# Designing a nanobody against L-rhamnose mutarotase

How does a binder grip a surface that is both greasy and charged? The target, L-rhamnose mutarotase from Staphylococcaceae, presents aromatic rings among acidic side chains. The rings offer something to pack against, but covering a carboxylate costs it water unless a polar partner takes over.

Target sequence: MNKIANVMYVKKGCYEEYKKRHDLIWPEMKEMLKNHGVSNYHIYLNEKNGELFTVLDIENQSLYSEIANHKICQEWWDYMADIMYVNSDNSPKYQLLKEVFFLE

Starting nanobody: QVQLVESGGGLVQAEGSLRLSCLVSGDLFSDATLGWYRQAPGKQREFVARISVLGTIEYADSVRGRFTISKDNSKKTLYLQMGSLQPEDTAVYYCRLLAGGSYWGQGTQVTVSS

Modelled complex:
Amino acid sequence: MNKIANVMYVKKGCYEEYKKRHDLIWPEMKEMLKNHGVSNYHIYLNEKNGELFTVLDIENQSLYSEIANHKICQEWWDYMADIMYVNSDNSPKYQLLKEVFFLE
Amino acid sequence: QVQLVESGGGLVQAEGSLRLSCLVSGDLFSDATLGWYRQAPGKQREFVARISVLGTIEYADSVRGRFTISKDNSKKTLYLQMGSLQPEDTAVYYCRLLAGGSYWGQGTQVTVSS
């Protein structure tokens, strides 16, 4: 298991809507994530500026990289795009974060 | 259960207009991203237009300026006003709803003759 962390961005005024949509995450989206080796997926919001810090476990990078090409992921991006900062294909703008400490 | 029923398709001459409707049953309409897609014979289904949950509108480049998407929340109906129609617009047009999942209508045929 590898750990990934990144930051994404939700638009100001959309914080409650972001939480609502994830509380009602589509069953097919959840299943797709699990089938691609994702577990322990946490998203933390900095309410001062809309930063969404994600931390998750992945089985391997190759399987994780396939998620972006999955139909349900792209449909989820289309759904979420009105409340997030996104690229031209509606994928979330993100920055991969470097791990600087781990304590067992 | 969500059902999407398209109507308003038909045969029209080039440069003509049609208005498509999509009636949505169930309670998801106002919390949904709603859109139109189309599939011409022998081609993949392609995006046409969408209205997001918060009202942001997007069009495919091929229809921008000719088509107008709109909705009526009280009637739970999505619309596509299609103007300046060309034979290349001939396709089955599908209504789509994104909320709680991804849902499709059965489609309505639009045929544009020269």
């Amino acid at each position: 298991m590898n750990k990934i962390a990144n930051v994404m961005y939700v638009k100001k005024g959309c914080y409650e809507e972001y939480k609502k949509r994830h509380d009602l995450i589509w069953p097919e989206m959840k299943e797709m994530l699990k089938n691609h080796g994702v577990s322990n997926y946490h998203i933390y919001l900095n309410e001062k500026n809309g930063e969404l810090f994600t931390v998750l476990d992945i089985e391997n990078q190759s399987l994780y990289s396939e998620i972006a090409n999955h139909k349900i992921c792209q449909e989820w991006w289309d759904y979420m795009a009105d409340i997030m900062y996104v690229n031209s294909d509606n994928s979330p703008k993100y920055q991969l974060l470097k791990e600087v400490f781990f304590l067992e | 259960q969500v059902q999407l029923v398209e109507s308003g398709g038909g045969l029209v001459q080039a440069e003509g207009s049609l208005r498509l409707s999509c009636l949505v049953s169930g309670d998801l309409f106002s919390d949904a991203t709603l859109g139109w897609y189309r599939q011409a014979p022998g081609k993949q289904r392609e995006f046409v237009a969408r209205i997001s949950v918060l009202g942001t509108i997007e069009y495919a480049d091929s229809v921008r300026g000719r088509f107008t998407i709109s909705k009526d929340n009280s009637k739970k109906t999505l619309y596509l006003q299609m103007g300046s129609l060309q034979p290349e617009d001939t396709a089955v047009y599908y209504c789509r709803l994104l909320a709680g999942g991804s849902y499709w209508g059965q489609g309505t045929q639009v045929t544009v003759s020269s």

Every structure and binding outcome here comes from computation rather than experiment. Numbering runs sequentially along each chain, without an antibody scheme. The site includes the target's helical E28, E75, D78 and Y79, and its loop residues W26 and D82. Each trial mutates the nanobody's best version so far, called the parent.

1. If R96K/L98K/G101Y were adopted, would it be worth keeping? In the binder's CDR3 loop, R96 forms a salt bridge with the target's E75, L98 packs against W26 and Y79, and G101 grazes W26. No, predicted binding declines, and the starting design stays. The variant has no reliable pose, but putting a charged lysine against two aromatic rings is a plausible cost.

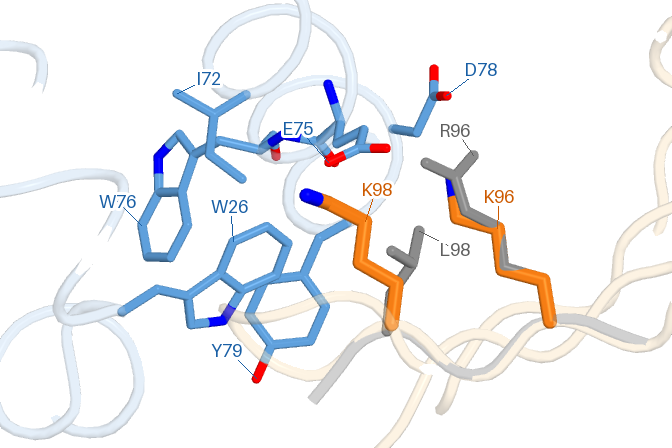
L98K and R96K on the parent's pose near target W26, E75 and Y79, with old side chains gray, new ones orange and target residues blue. Here and below, any dashes link polar atoms that lie close in one sampled model; the description keeps to bonds found in a majority of the models.

2. Would T56N/A99F/G100R beat the parent? The binder's T56, in CDR2, brushes the target's D82, while A99 brushes W26 and Y79, and G100 brushes W26 and P27. Most likely yes, by a large predicted margin, and this becomes the parent. N56 packs on D82, F99 meets both rings, and R100 lies along W26, P27 and E28, forming a salt bridge with E28. Larger side chains probably turn near misses into useful contacts, though none can be credited alone. Elsewhere, binder L54 gains E17 and L98 gains E75 and D78, while the D31 and R50 salt bridges to target K20 and D78 disappear, as does V53's packing on R21.

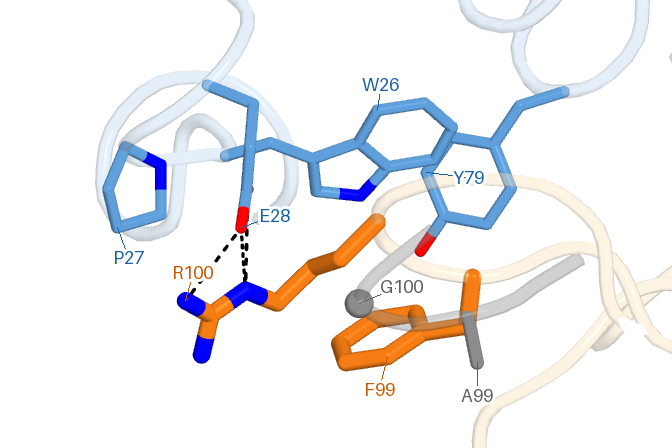
G100R and A99F near target W26, P27, E28 and Y79, with the old binder laid onto the new pose.

3. Should we expect T33V/G101N/S102P to boost binding? Binder T33, in CDR1, grazes the target's Y79, G101 skims W26, I72 and E75, and S102 hydrogen-bonds to E75 through both side chain and backbone. No, expect a steep decline, with no dependable pose. Proline removes the hydroxyl, and both it and the loss of glycine may constrain CDR3 unfavorably.

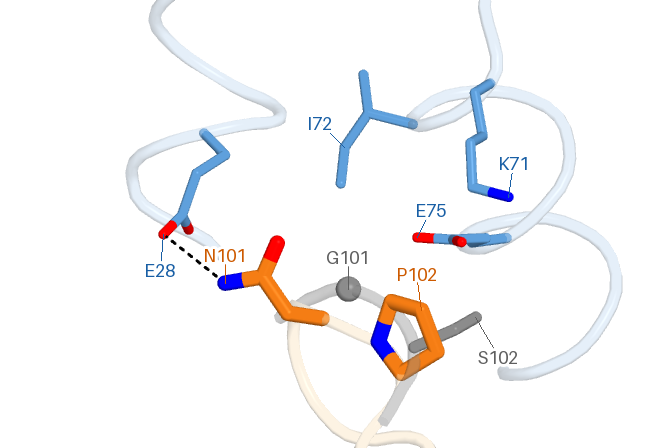
G101N and S102P near target E28, I72 and E75.

4. Is R50F/S52K/F99W expected to increase affinity? Binder R50 barely reaches the target's D78 and N90, S52 hydrogen-bonds to D82, and F99 rests on W26 and Y79. No, a large decrease is expected, and the binder cannot be placed confidently. Lysine complements D82 in charge, but may be too long for a spot that suits serine.

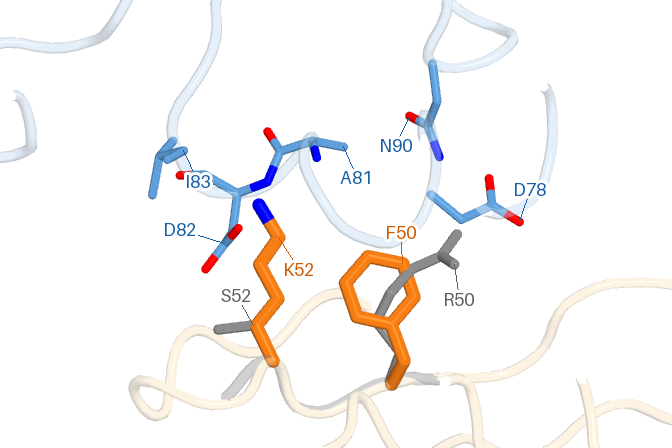
S52K and R50F on the parent's pose near target D78, D82 and N90.

5. In the model, does D31Y/F99T/R100Y tighten or loosen the complex? Binder D31 grazes the target's Y79, F99 covers W26 and Y79, and R100 pairs with E28. It loosens the modelled complex greatly, leaving the pose uncertain. Threonine offers less surface than phenylalanine, and tyrosine cannot replace the salt bridge, so both may contribute.

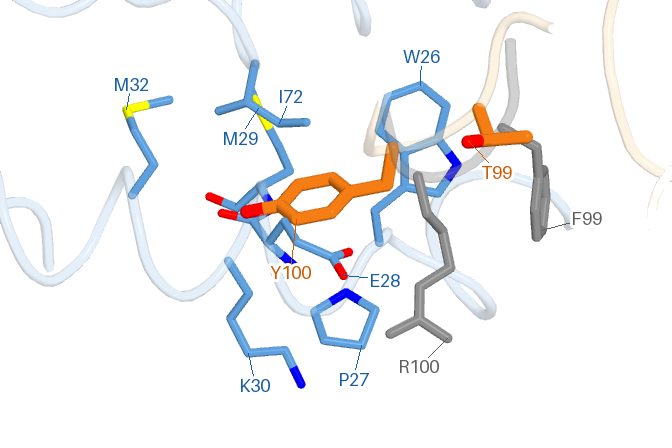
R100Y and F99T on the parent's pose near target W26, P27 and E28.

6. Does R50L/S52H/S102W tend to improve or spoil binding? Binder R50 sits at the fringe by the target's D78 and N90, while S52 and S102 hydrogen-bond to D82 and E75. It is predicted to spoil binding badly, and no convincing pose emerges. Bulky rings replace two small hydroxyl-bearing residues, probably crowding the acids they paired with.

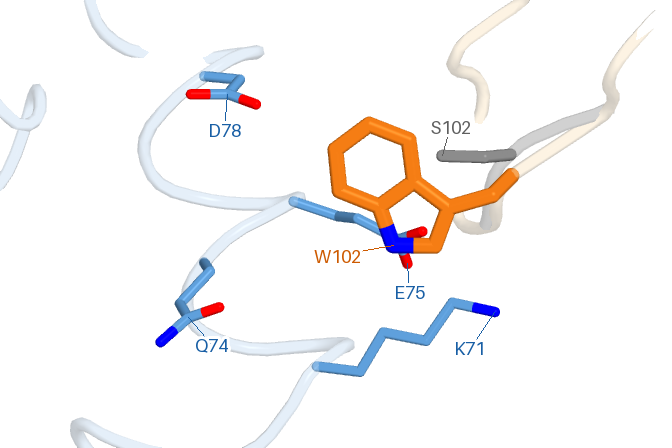
S102W on the parent's pose near target K71, Q74, E75 and D78.

7. Would R96Y/L98Y/G101K be worth keeping? In this parent, binder R96 forms a salt bridge with the target's D78, L98 touches W26, E75, D78 and Y79, and G101 skims W26, I72 and E75. No, predicted binding falls sharply, without a trustworthy pose. The charge pair at 96 is forfeited, and tyrosine may not fit leucine's space.

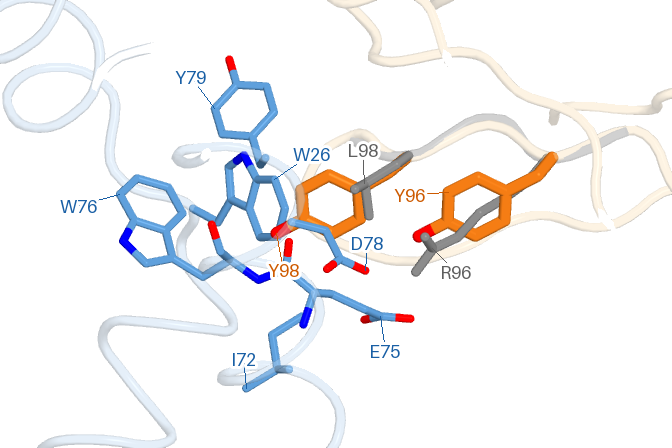
L98Y and R96Y on the parent's pose near target W26, E75, D78 and Y79.

8. If S52R/L98A/R100E were built, would it beat the parent? Binder S52 holds the target's D82, L98 sits among W26, E75, D78 and Y79, and R100 pairs with E28. Probably not, as it falls far short in the prediction and has no clear pose. Glutamate could repel E28, alanine likely leaves a gap, and arginine may crowd D82.

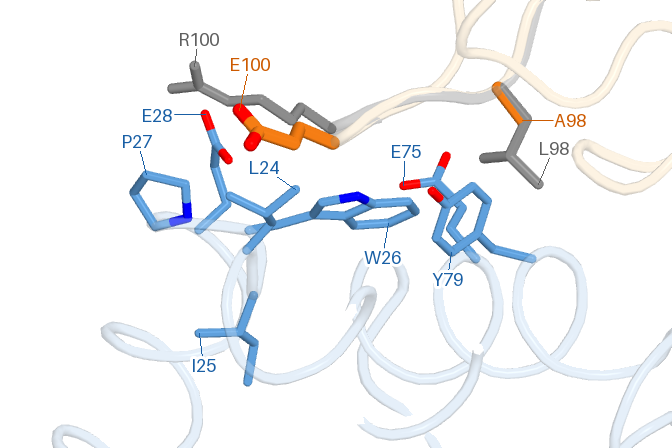
R100E and L98A on the parent's pose near target W26, E28, E75 and Y79.

9. Should we expect a boost from D31E/V53I/L98I? Binder D31 brushes the target's Y79, V53 brushes E17, R21 and Y79, and L98 contacts W26, E75, D78 and Y79. No, expect a large decline and an unresolved pose. The contacts do not readily explain this for such conservative mutations, although isoleucine branches nearer the backbone than leucine and may fit poorly at 98.

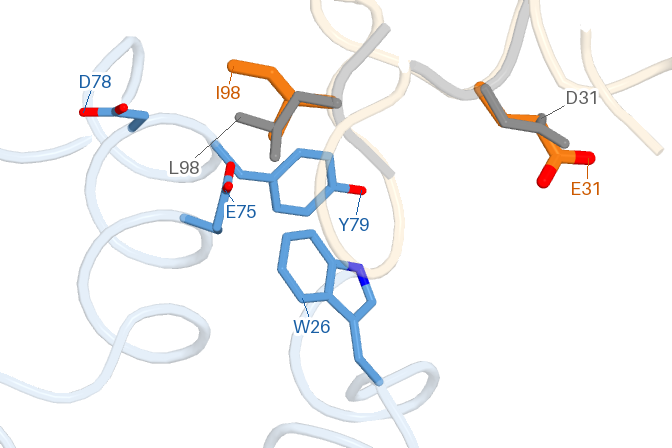
L98I and D31E near target W26, E75, D78 and Y79.

10. Is D31L/T33L/N56I expected to raise affinity? Binder D31 and T33 make only glancing contact with the target's Y79, and N56 packs on D82. Yes, an increase is expected, and this variant becomes the parent. L31 makes a backbone hydrogen bond to Y79, L33 and V53 now pack on that tyrosine, and I56 keeps the D82 contact. A more hydrophobic surround for Y79 probably helps, though the three mutations share the credit.

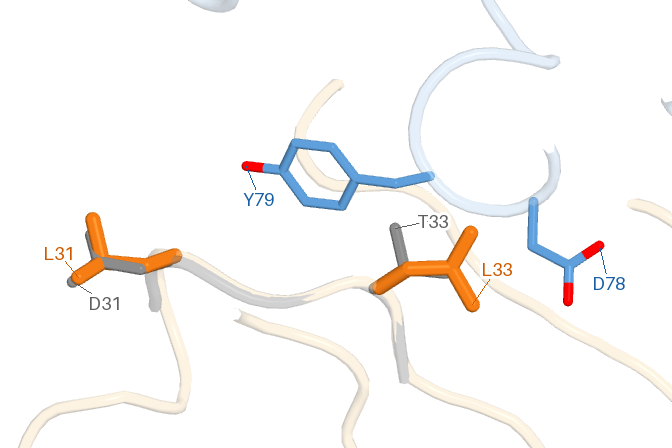
T33L and D31L near target D78 and Y79.

11. Does L31F/I56L/S102D tighten or loosen the complex? Binder L31 bonds to the target's Y79 through the backbone, I56 lies against D82, and S102 hydrogen-bonds to E75. It loosens the modelled complex considerably, and the pose is in doubt. Aspartate beside E75 is a likely culprit, since it exchanges a hydrogen-bond donor for a like charge.

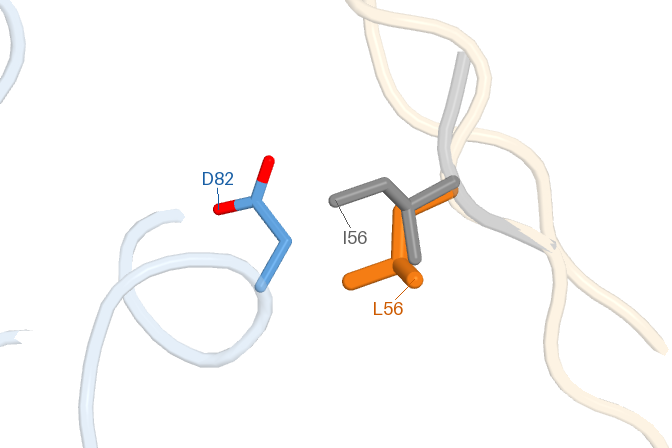
I56L on the parent's pose near target D82.

12. Does R50G/L54H/R100N improve or spoil binding? Binder R50 grazes the target's D78 and N90, L54 packs on E17, and R100 spans W26, P27 and E28. The prediction is that it spoils binding severely, with no reliable placement. Short, neutral asparagine probably reproduces neither arginine's reach nor its attraction to E28.

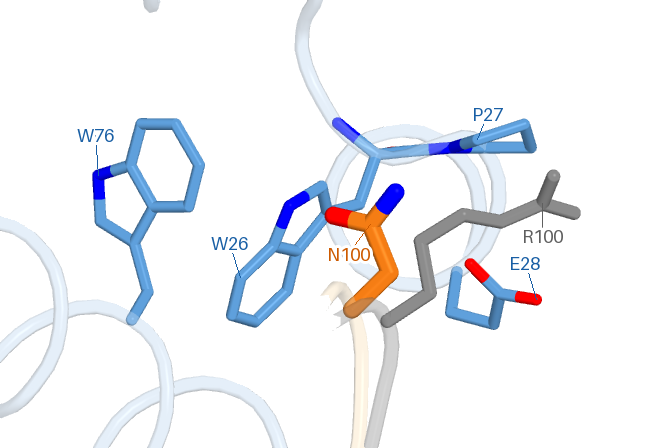
R100N on the parent's pose near target W26, P27 and E28.

13. Would V53S/R100G/S102G be worth adopting? Binder V53 packs on the target's Y79, R100 pairs with E28, and S102 bonds to E75. No, predicted binding drops steeply and the pose is unsettled. All three side chains lose something, which likely sacrifices packing, a salt bridge and a hydrogen bond at once.

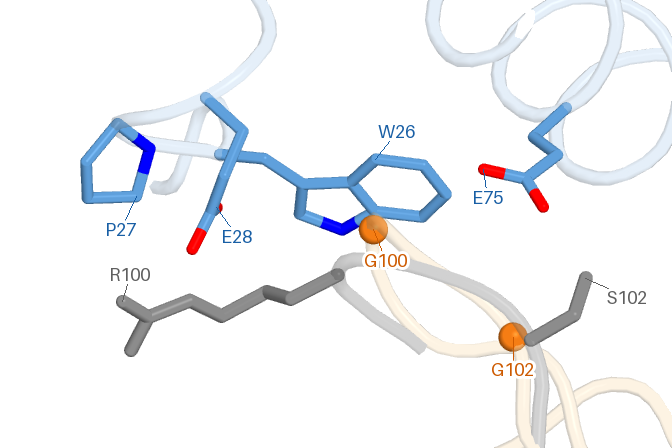
R100G and S102G on the parent's pose near target W26, P27, E28 and E75.

14. Would V53D/F99M/R100K outdo the parent? Binder V53 and F99 both lean on the target's Y79, and R100 runs across W26 and P27 to E28. Probably not, as it is predicted to trail far behind, lacking a credible pose. Lysine preserves the charge but lacks arginine's flat guanidinium group, and aspartate and methionine may both suit Y79 less well.

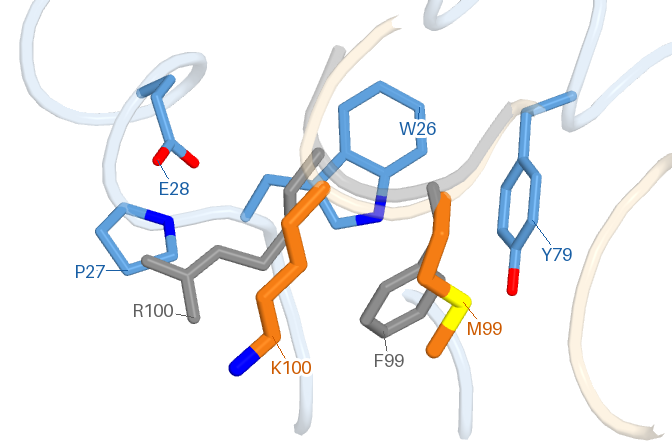
R100K and F99M on the parent's pose near target W26, E28 and Y79.

15. Should we expect I56T/F99G/S102A to help? Binder I56 touches the target's D82, F99 packs on Y79, and S102 bonds to E75. No, expect much weaker binding, with an uncertain pose. T56 was present at the start, so losing the phenyl ring and the serine hydroxyl seems the likelier cause.

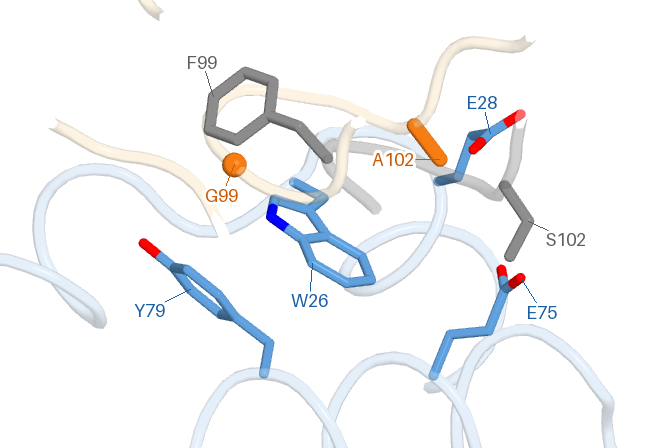
F99G and S102A near target W26, E75 and Y79.

16. Is L33T/L98A/S102D expected to increase affinity? Binder L33 packs on the target's Y79, L98 on W26, E75, D78 and Y79, and S102 bonds to E75. No, a large decrease is expected, and no pose is dependable. Trimming both leucines probably uncovers Y79, while aspartate again puts negative charge near E75.

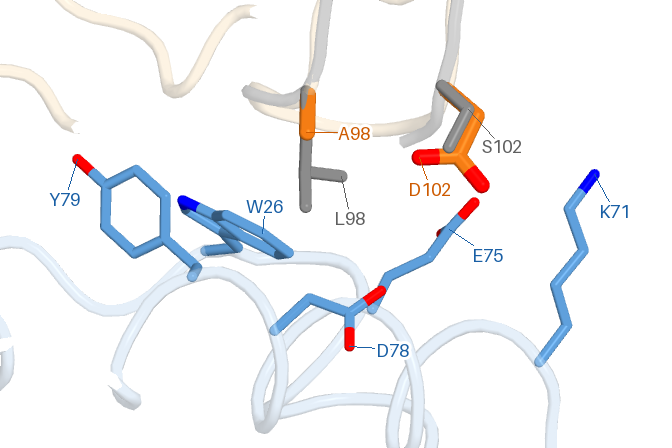
L98A and S102D on the parent's pose near target W26, E75, D78 and Y79.

The best design comes from trial 10 and carries D31L/T33L/N56I on top of the trial 2 mutations, for a net change of D31L/T33L/T56I/A99F/G100R. Its interface is modelled confidently, and its predicted binding is far better than that of the start.

Final nanobody: QVQLVESGGGLVQAEGSLRLSCLVSGDLFSLALLGWYRQAPGKQREFVARISVLGIIEYADSVRGRFTISKDNSKKTLYLQMGSLQPEDTAVYYCRLLFRGSYWGQGTQVTVSS

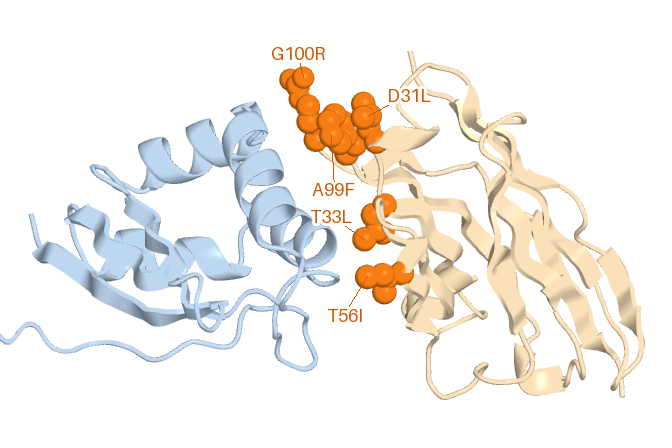
The final complex, with the target pale blue, the binder pale orange and side chains that differ from the start as orange spheres.

The predictions favor hydrophobic cover for the target's aromatic rings, with polar partners for the acids around them. Binder L33, V53, L98 and F99 surround Y79, L31 adds a backbone hydrogen bond, and L98 also reaches W26. Arginines at 96 and 100 pair with the target's D78 and E28, and small serines at 52 and 102 hydrogen-bond to D82 and E75. Binder L54 and I56 add packing against E17 and D82.

The same predictions argue against acids at binder positions 100 and 102, bulk in place of either serine, and any of the tried replacements for L98, F99 or R100. Because every trial changes three residues together, these preferences are inferred from combinations and remain uncertain for any single position.